# Designing a minibinder against an ArsR family transcriptional regulator

The target is an ArsR family transcriptional regulator from Micrococcales.

Target sequence: METPSEAIAALGTFTDRSKRKSSVNFPIEYVKRADGTTPMAGRLFRSNDLRLKLHMTLVMRATKAPHTLPRLTTRYLARLLNVPGDTGPRRLNDAMKWLRKENLIADITLADGKEGTQLLQPDGSGDLWEVKGATRWVGVPLSLWTKGWILQLNGRDLAVLLALLELNGGSKHPQGEMMNGHRKKQYGLADDTWTRATQELEKLGLLRTTTVVWGNEEHELRTRKRYRPVQQKLDDLPDWSVT

Starting binder: MLSLREQNIRELERELAAVGGDPLARLIVRSALDLLRDLPNPTDEQLRMAMDEFRKSMAAVDPKAYQ

Modelled complex:
């Protein structure tokens, strides 16, 4: 696959306008829900690749209170997210409609009288985007956008990358953390989704897994994996030939 | 003079050469070796934790060799 140089350049300009320096914070409940409901990231990646990418990109752009954006055309969004062809604008329009339906964004009139977009809480409550207090969050490196990783990853792999970043938040273990079925449910991820995405992320160099064993020779030996995201790899340009 | 990281890598390379045909034992050694080669600027504590995990896994697979 060829490098989408025009989309990457557009994404660089768009990201510069955010005035962010290093990362974008997403509330933990965007990625993980302790109460057993599916987190918004888990709902966004299902059925297509664009909803999660689009929403994360809007959140990245709208850095400061009141977290609004000027209205973006669907043609511009299709170019920005590398959705080529005549269907690109329609696909982005459908994704924007879905975000409105799920109360993640709302149409507004900006102070200058022009049309704009208001970010809402990423839990789908319809409340305005909350300025955080002591809330915990997942930091997503800005190089996800500036280096074009968000264009290379599909929605599944992106959702699992977010889960890996949350899973390893505050971890001191050099091999990363283990995963289990209960935790996968908290992320809204099926076993097959986890398996396929972690294989792809490891192929891309974004994940390292380490096999660990427990039990004894008198009883059944069991194997598990520890999962360490390789965050510094996001600072490299993606290799478009591997996907 | 070898760093602690390089000393541990050399130890794991010797283990890989010595482990024989047991696929699970080979996987454990290979996984640990790949981790240590990939870690950026590991602290000595991180290296000890990684090697402790390796030794626990090997002891589960071959307890007499890793008393």
């Amino acid at each position: 696959m060829e490098t989408p140089s025009e989309a990457i350049a557009a994404l660089g300009t768009f990201t510069d306008r955010s005035k962010r320096k290093s990362s974008v914070n997403f509330p933990i409940e965007y990625v993980k829900r302790a109460d057993g409901t599916t987190p918004m990231a888990g709902r966004l990646f299902r059925s297509n690749d664009l909803r999660l990418k689009l929403h994360m990109t809007l959140v990245m752009r709208a850095t400061k209170a009141p977290h609004t954006l000027p209205r973006l055309t669907t043609r511009y969004l299709a170019r920005l997210l590398n959705v080529p062809g005549d269907t690109g604008p329609r696909r982005l329009n459908d994704a924007m409609k879905w975000l409105r339906k799920e109360n993640l964004i709302a149409d507004i009139t900006l102070a200058d009288g022009k049309e704009g977009t208001q970010l809402l809480q990423p839990d789908g409550s319809g409340d305005l985007w909350e300025v955080k207090g002591a809330t915990r969050w997942v930091g997503v490196p800005l190089s996800l956008w500036t280096k074009g990783w968000i264009l290379q990853l599909n929605g599944r792999d992106l959702a699992v990358l977010l889960a890996l970043l949350e899973l390893n938040g505050g971890s001191k273990h050099p091999q990363g953390e283990m995963m289990n079925g209960h935790r996968k449910k908290q992320y809204g991820l099926a076993d097959d989704t986890w398996t396929r995405a972690t294989q792809e992320l490891e192929k891309l160099g974004l994940l390292r897994t380490t096999t660990v064993v427990w039990g004894n020779e008198e009883h059944e030996l069991r194997t598990r994996k520890r999962y360490r995201p390789v965050q510094q790899k996001l600072d490299d340009l993606p290799d478009w030939s591997v996907t | 003079m070898l760093s602690l990281r390089e000393q541990n890598i050399r130890e794991l390379e010797r283990e890989l050469a010595a482990v024989g045909g047991d696929p699970l034992a080979r996987l454990i050694v290979r996984s640990a070796l790949d981790l240590l080669r990939d870690l950026p600027n590991p602290t000595d504590e991180q290296l000890r934790m990684a090697m402790d995990e390796f030794r626990k896994s090997m002891a589960a697979v071959d307890p007499k060799a890793y008393q």

All structures and binding outcomes here are computed predictions, not measurements.

## The helical faces of the binder

Round 1 tries Leu24Lys in the binder's helix 2, where leucine rests against the target's Val213 and Thr223. Against the target, the swap makes for a worse predicted binder than the incumbent, the best design so far. The model cannot place the variant reliably. A charged side chain probably suits the greasy surface of Val213 poorly.

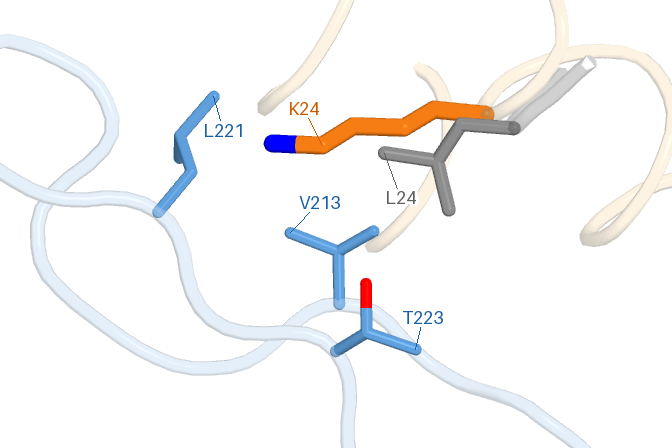
Leu24Lys beside target Val213, Leu221 and Thr223, with the old side chain gray, the new one orange and target residues blue. Here and below, any dashes link polar atoms that lie close in one sampled model; the description keeps to bonds found in a majority of the models.

Round 2 tries Leu39Ile/Ala50Pro. The binder's Leu39, in a loop, touches target Pro174 and Arg228, while its Ala50, in helix 3, only grazes target Pro174 and Gln175. Engineered into the incumbent, the pair is predicted to loosen binding, and no dependable complex emerges. Proline lacks the backbone NH that a helix needs, making it a suspect, though the swaps are not tested apart.

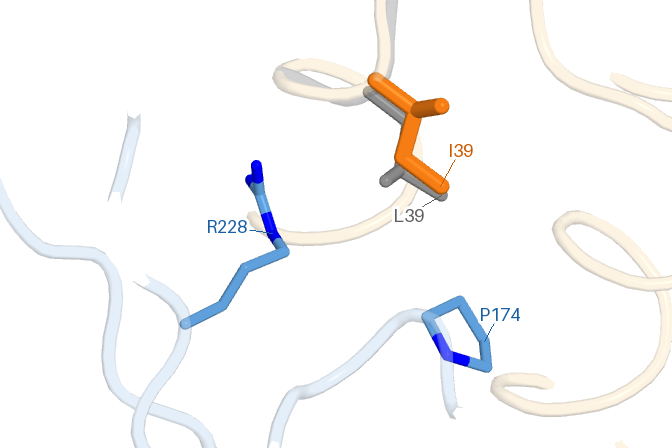
Leu39Ile laid onto the earlier design's pose, near target Pro174 and Arg228.

Round 3 tries Leu27Ala/Met49Trp. The binder's Leu27 meets target Thr211, and its Met49 lies against target His173 and Pro174. Predicted binding goes down, and the docking becomes uncertain. Alanine may leave a gap, or rigid tryptophan may crowd a spot that flexible methionine fits.

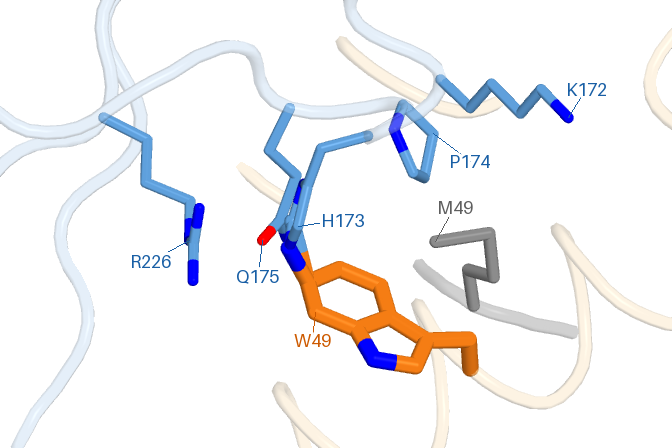
Met49Trp near target Lys172, His173, Pro174, Gln175 and Arg226.

Round 4 tries Leu24Gln/Asp38Ser, changing the leucine beside target Val213 and an aspartate that forms salt bridges with target Arg208 and Arg228. In simulations of the complex, the variant is predicted to bind less favorably than the incumbent and finds no convincing placement. Both a second polar residue at binder position 24 and the loss of charge pairing are plausible causes.

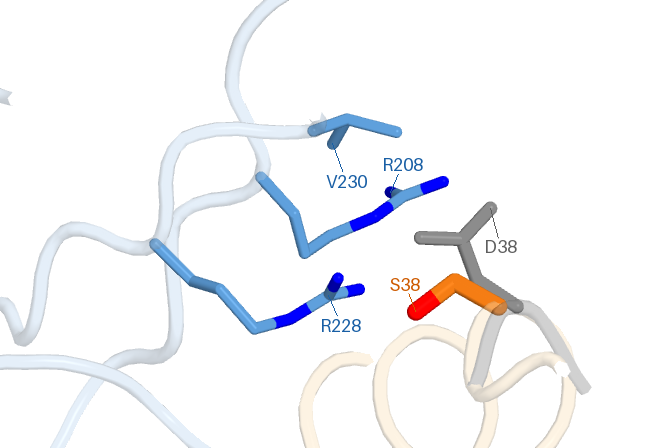
Asp38Ser laid onto the earlier design's pose, near target Arg208, Arg228 and Val230.

Round 5 tries Ser57Val in helix 3, where serine touches target Val213 and hydrogen-bonds to its backbone. This variant is dropped: it is predicted to bind worse, with no reliable bound structure. Valine has no hydroxyl, so it probably leaves that backbone group covered but without a partner.

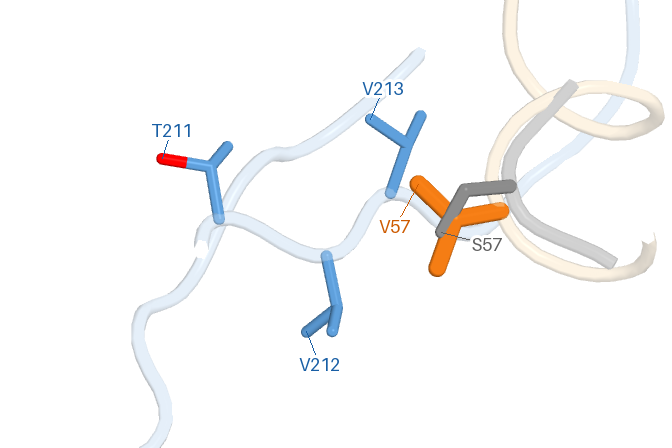
Ser57Val laid onto the earlier design's pose, near target Thr211, Val212 and Val213.

Round 6 tries Leu27Ile/Asp38Ser, altering the contact with target Thr211 and the acid facing the target's arginines. The pair makes for a worse modelled binder, again without a trustworthy pose. Asp38Ser now appears in two poorer variants, suggesting that the charge matters, but a companion swap clouds each result.

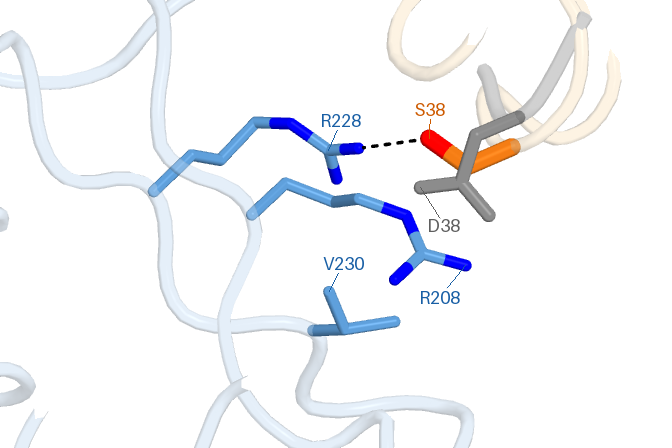
Asp38Ser near target Arg208, Arg228 and Val230.

## The alanines and the arginine patch

Round 7 tries Ala32Asn/Ala60Leu. The binder's Ala32, in helix 2, makes no steady contact, and its Ala60, in helix 3, touches target Val213. Engineered into the incumbent, the pair tightens predicted binding greatly, and the variant becomes the new incumbent.

Asn32 hydrogen-bonds to target Gln175, while Leu60 spreads across target Val213, Trp214 and Leu221. The binder's Ile28 also picks up target Thr211, and its Leu35 picks up target Pro174. Both larger side chains seem to reach surface that alanine cannot, though neither can be credited alone.

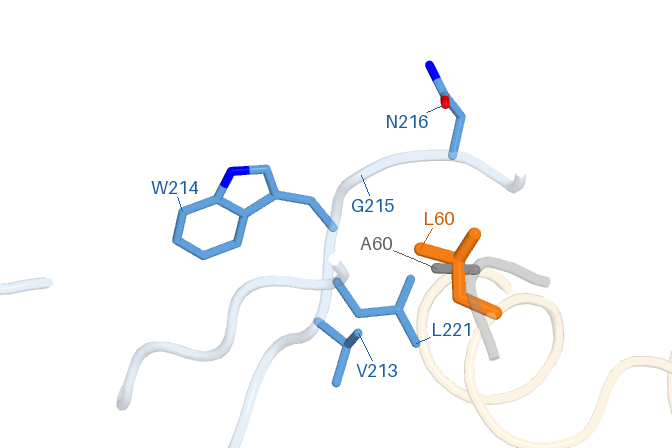
Ala60Leu near target Val213, Trp214, Gly215, Asn216 and Leu221.

Round 8 tries Asp38Glu/Ala50Ile. In the incumbent, Asp38 pairs only with target Arg208, and Ala50 skims target Pro174 and Gln175. Predicted binding goes up, and both swaps are carried forward.

Glu38 forms salt bridges with target Arg208 and Arg228 and touches Val230, while Ile50 sits against target Pro174 and Gln175. The binder's Ser31 gains a hydrogen bond to the target's Thr211 backbone, and its Glu53 gains one to target Gln175. Asn32 loses its own bond to that glutamine, and binder Leu24 and Leu35 let go of target Thr223 and Pro174, respectively. The longer acid, the fuller nonpolar contact or both may explain the gain.

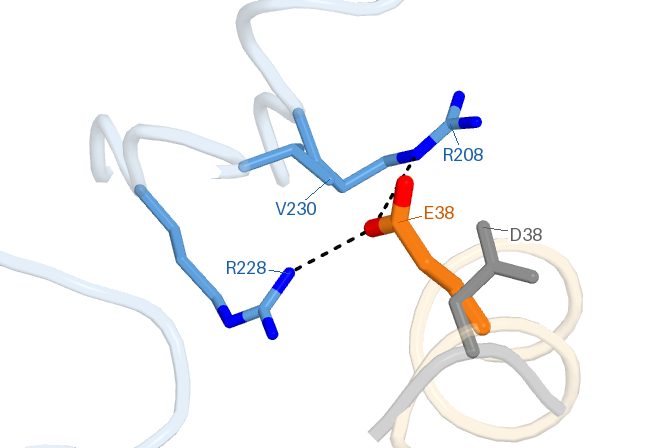
Asp38Glu near target Arg208, Arg228 and Val230.

## The binder's acidic side chains

Round 9 tries Gln46Val/Glu53Asp, both in helix 3. Gln46 touches target Pro174. Glu53 hydrogen-bonds to target Gln175, lies along Val212 and Arg226, and forms a salt bridge with that arginine. In simulations, the variant is predicted to bind far less favorably than the incumbent and has no settled position. The shorter acid may reach poorly, though the valine could also contribute.

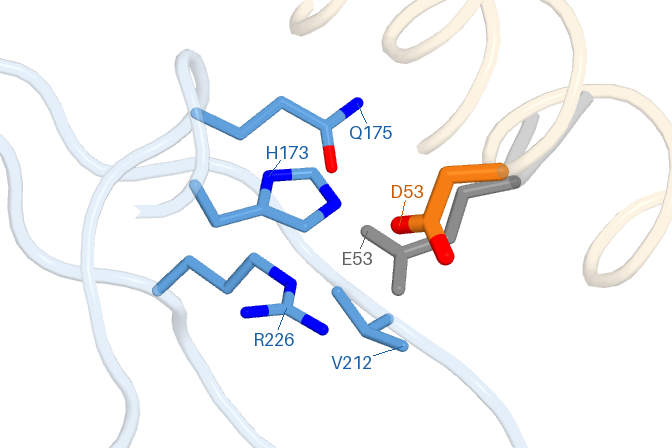
Glu53Asp near target His173, Gln175, Val212 and Arg226.

Round 10 tries Ile28Val/Glu53Arg, changing an isoleucine that contacts target Thr211 and Val213 along with the acid paired to target Arg226. This one is dropped, as it is predicted to bind far worse and cannot be docked with confidence. Arginine facing arginine probably turns attraction into repulsion, and the smaller valine may cost some contact too.

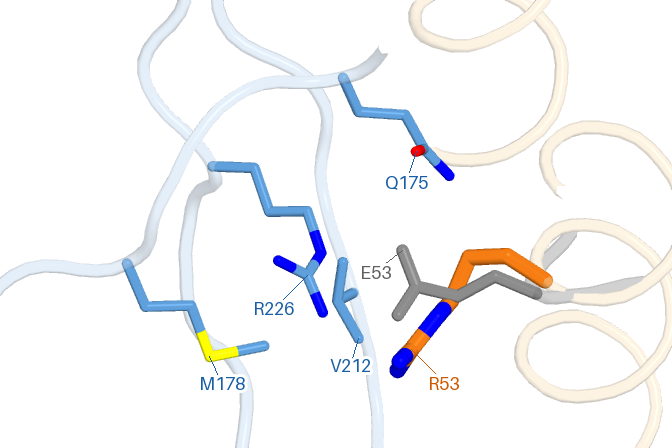
Glu53Arg laid onto the earlier design's pose, near target Gln175, Met178, Val212 and Arg226.

Round 11 tries Asn32Ala/Glu38Asn. The binder's Asn32 now only brushes target Thr210 and Thr211, while its Glu38 engages target Arg208, Arg228 and Val230. The pair makes for a far worse predicted binder, with its placement in doubt. Neutral asparagine cannot form salt bridges, which fits the Asp38Ser results, but undoing Ala32Asn may matter as well.

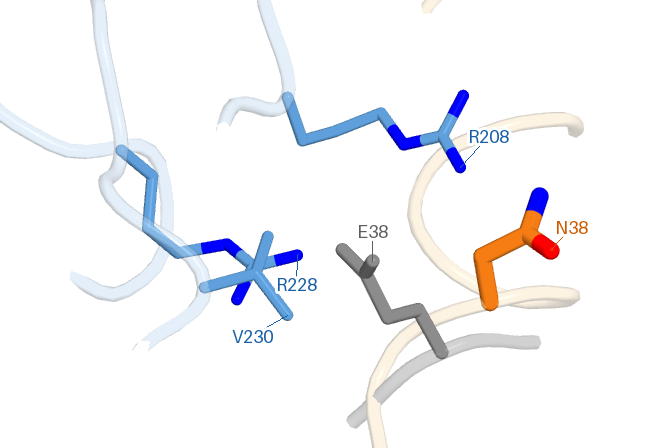
Glu38Asn near target Arg208, Arg228 and Val230.

Round 12 tries Glu53Asp alone, at the residue touching target Gln175, Val212 and Arg226. Engineered into the incumbent, it loosens predicted binding sharply.

Asp53 keeps the salt bridge and hydrogen-bonds to target His173, but it gives up the Gln175 bond and the close fit along Val212 and Arg226. Binder Leu24 and Asn32 regain target Thr223 and Gln175, respectively, while binder Leu35 and Ile50 lose target Thr210 and Gln175. Charge alone appears insufficient here: glutamate's extra carbon probably supplies both reach and contact surface.

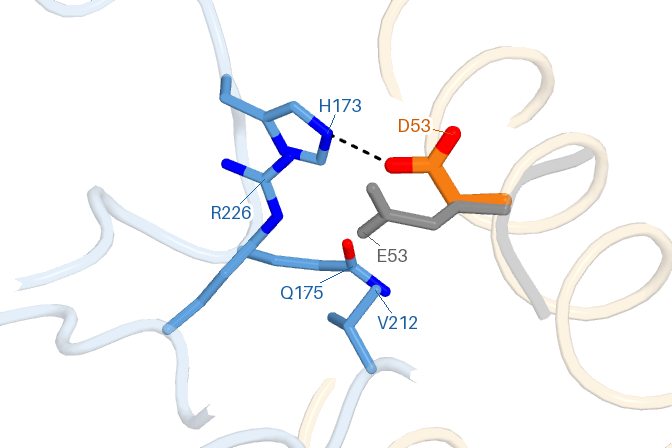
Glu53Asp near target His173, Gln175, Val212 and Arg226.

Round 13 tries Asp34Tyr/Glu53Leu, replacing acids that form salt bridges with target Arg208 and Arg226, respectively. Predicted binding goes far down, and no credible complex forms. Leucine offers nonpolar surface without charge, so binder position 53 may need both, although the tyrosine's share is unknown.

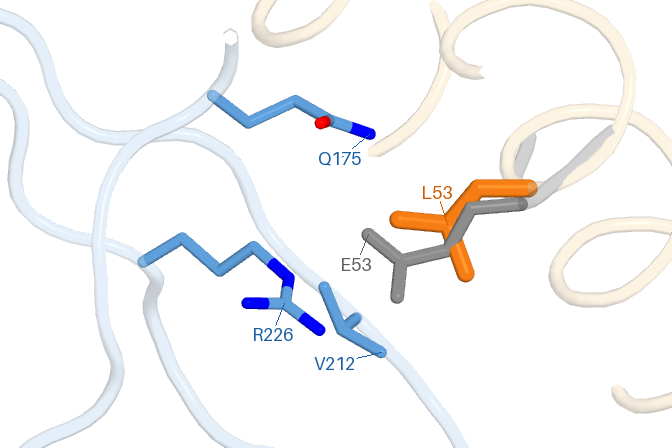
Glu53Leu laid onto the earlier design's pose, near target Gln175, Val212 and Arg226.

## The end of helix 3 and the middle of helix 2

Round 14 tries Leu60Asn, where leucine covers target Val213, Trp214 and Leu221. In simulations, the variant is expected to bind about as favorably as the incumbent, which stays in place. Asn60 hydrogen-bonds to the target's Val213 backbone, perhaps offsetting the lost nonpolar contact. The gain in round 7 therefore does not show that this position needs a hydrophobic residue.

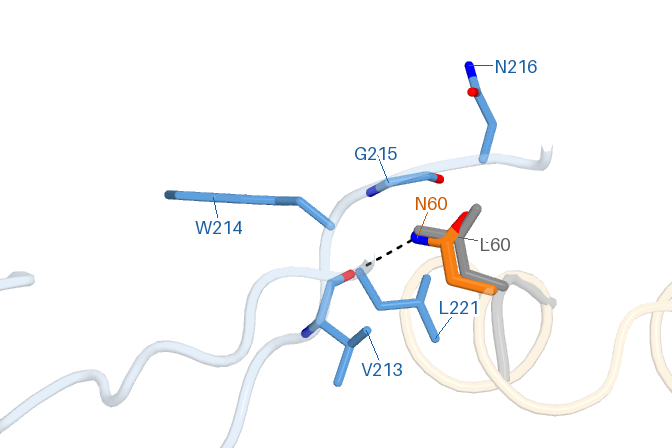
Leu60Asn near target Val213, Trp214, Gly215, Asn216 and Leu221.

Round 15 tries Leu35Gly in helix 2, where leucine contacts target Gln175, Arg208 and Thr210. This variant is a keeper: it is predicted to bind better and becomes the incumbent.

The backbone of Gly35 hydrogen-bonds to target Arg228. The binder's Asn32 now touches target Thr210 and hydrogen-bonds to the Thr211 backbone, and its Leu39 gains target Pro174. Glycine usually destabilizes helices, but removing bulk here may let this one settle closer to the target. Glu53 loses its hydrogen bond to target Gln175, so that bond seems dispensable.

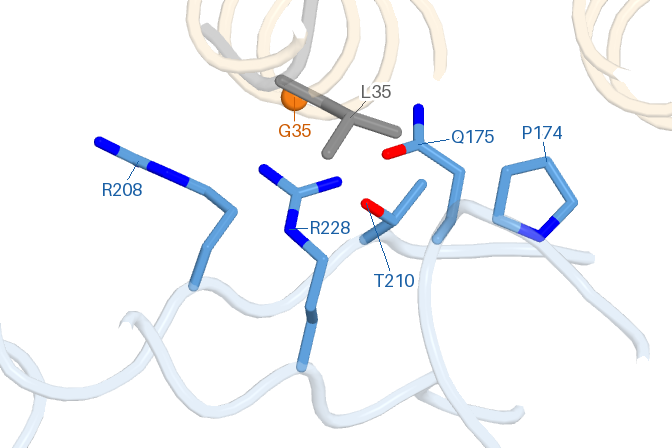
Leu35Gly near target Pro174, Gln175, Arg208, Thr210 and Arg228.

Round 16 tries Asp34Leu/Lys64Glu. The binder's Asp34 now makes only glancing contact with target Arg208, and its Lys64, in a loop, has no steady partner. The pair leaves predicted binding about unchanged and is not kept. Leu34 leans on that arginine, while Glu64 finds no lasting contact, suggesting that both positions are peripheral.

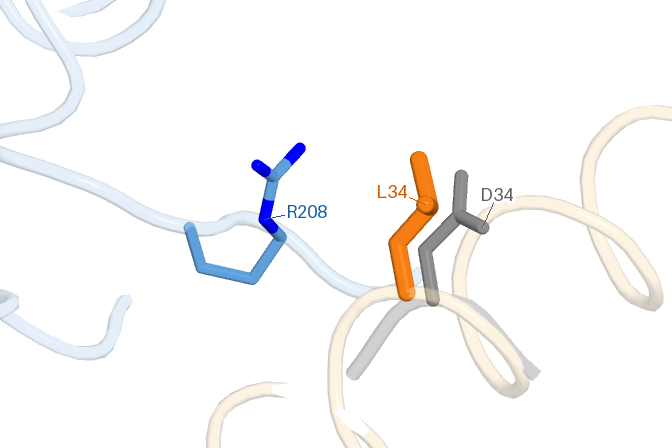
Asp34Leu near target Arg208.

## What the target wants from a binder

The best design overall comes from round 15 and carries Ala32Asn/Leu35Gly/Asp38Glu/Ala50Ile/Ala60Leu. Its interface is modelled with confidence, and it is predicted to bind far better than the starting design.

Final binder: MLSLREQNIRELERELAAVGGDPLARLIVRSNLDGLRELPNPTDEQLRMIMDEFRKSMALVDPKAYQ

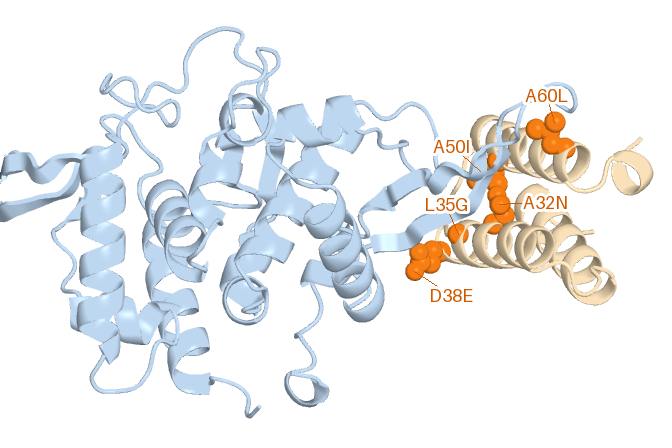
The whole final complex, with the target pale blue, the binder pale orange and side chains that differ from the start as orange spheres.

The predictions favor acids facing the target's arginines. The clearest case is glutamate at binder position 53, pairing with target Arg226 and lying along Val212, where even aspartate falls far short. Position 38 also appears to want an acid, with glutamate spanning target Arg208 and Arg228.

They also favor nonpolar cover. Binder Leu24, Ile28 and Val61 surround target Val213, and binder Leu27 meets target Thr211. Around target Pro174 sit binder Leu39, Met49 and Ile50, joined by Gln46. Most of these were changed only in pairs, and Val61 not at all, so their individual importance is uncertain.

Along the target's strand, the favored design uses compact polar side chains, with binder Ser31 and Asn32 bonding to the Thr211 backbone and binder Ser57 to that of Val213. At binder position 35, glycine is preferred over leucine. Position 60 accepts leucine or asparagine, and positions 34 and 64 appear tolerant.

The predictions argue against lysine at binder position 24, valine at 57, and shortening, neutralizing or reversing the acid at 53. Less directly, they discourage a neutral residue at 38 and proline within helix 3.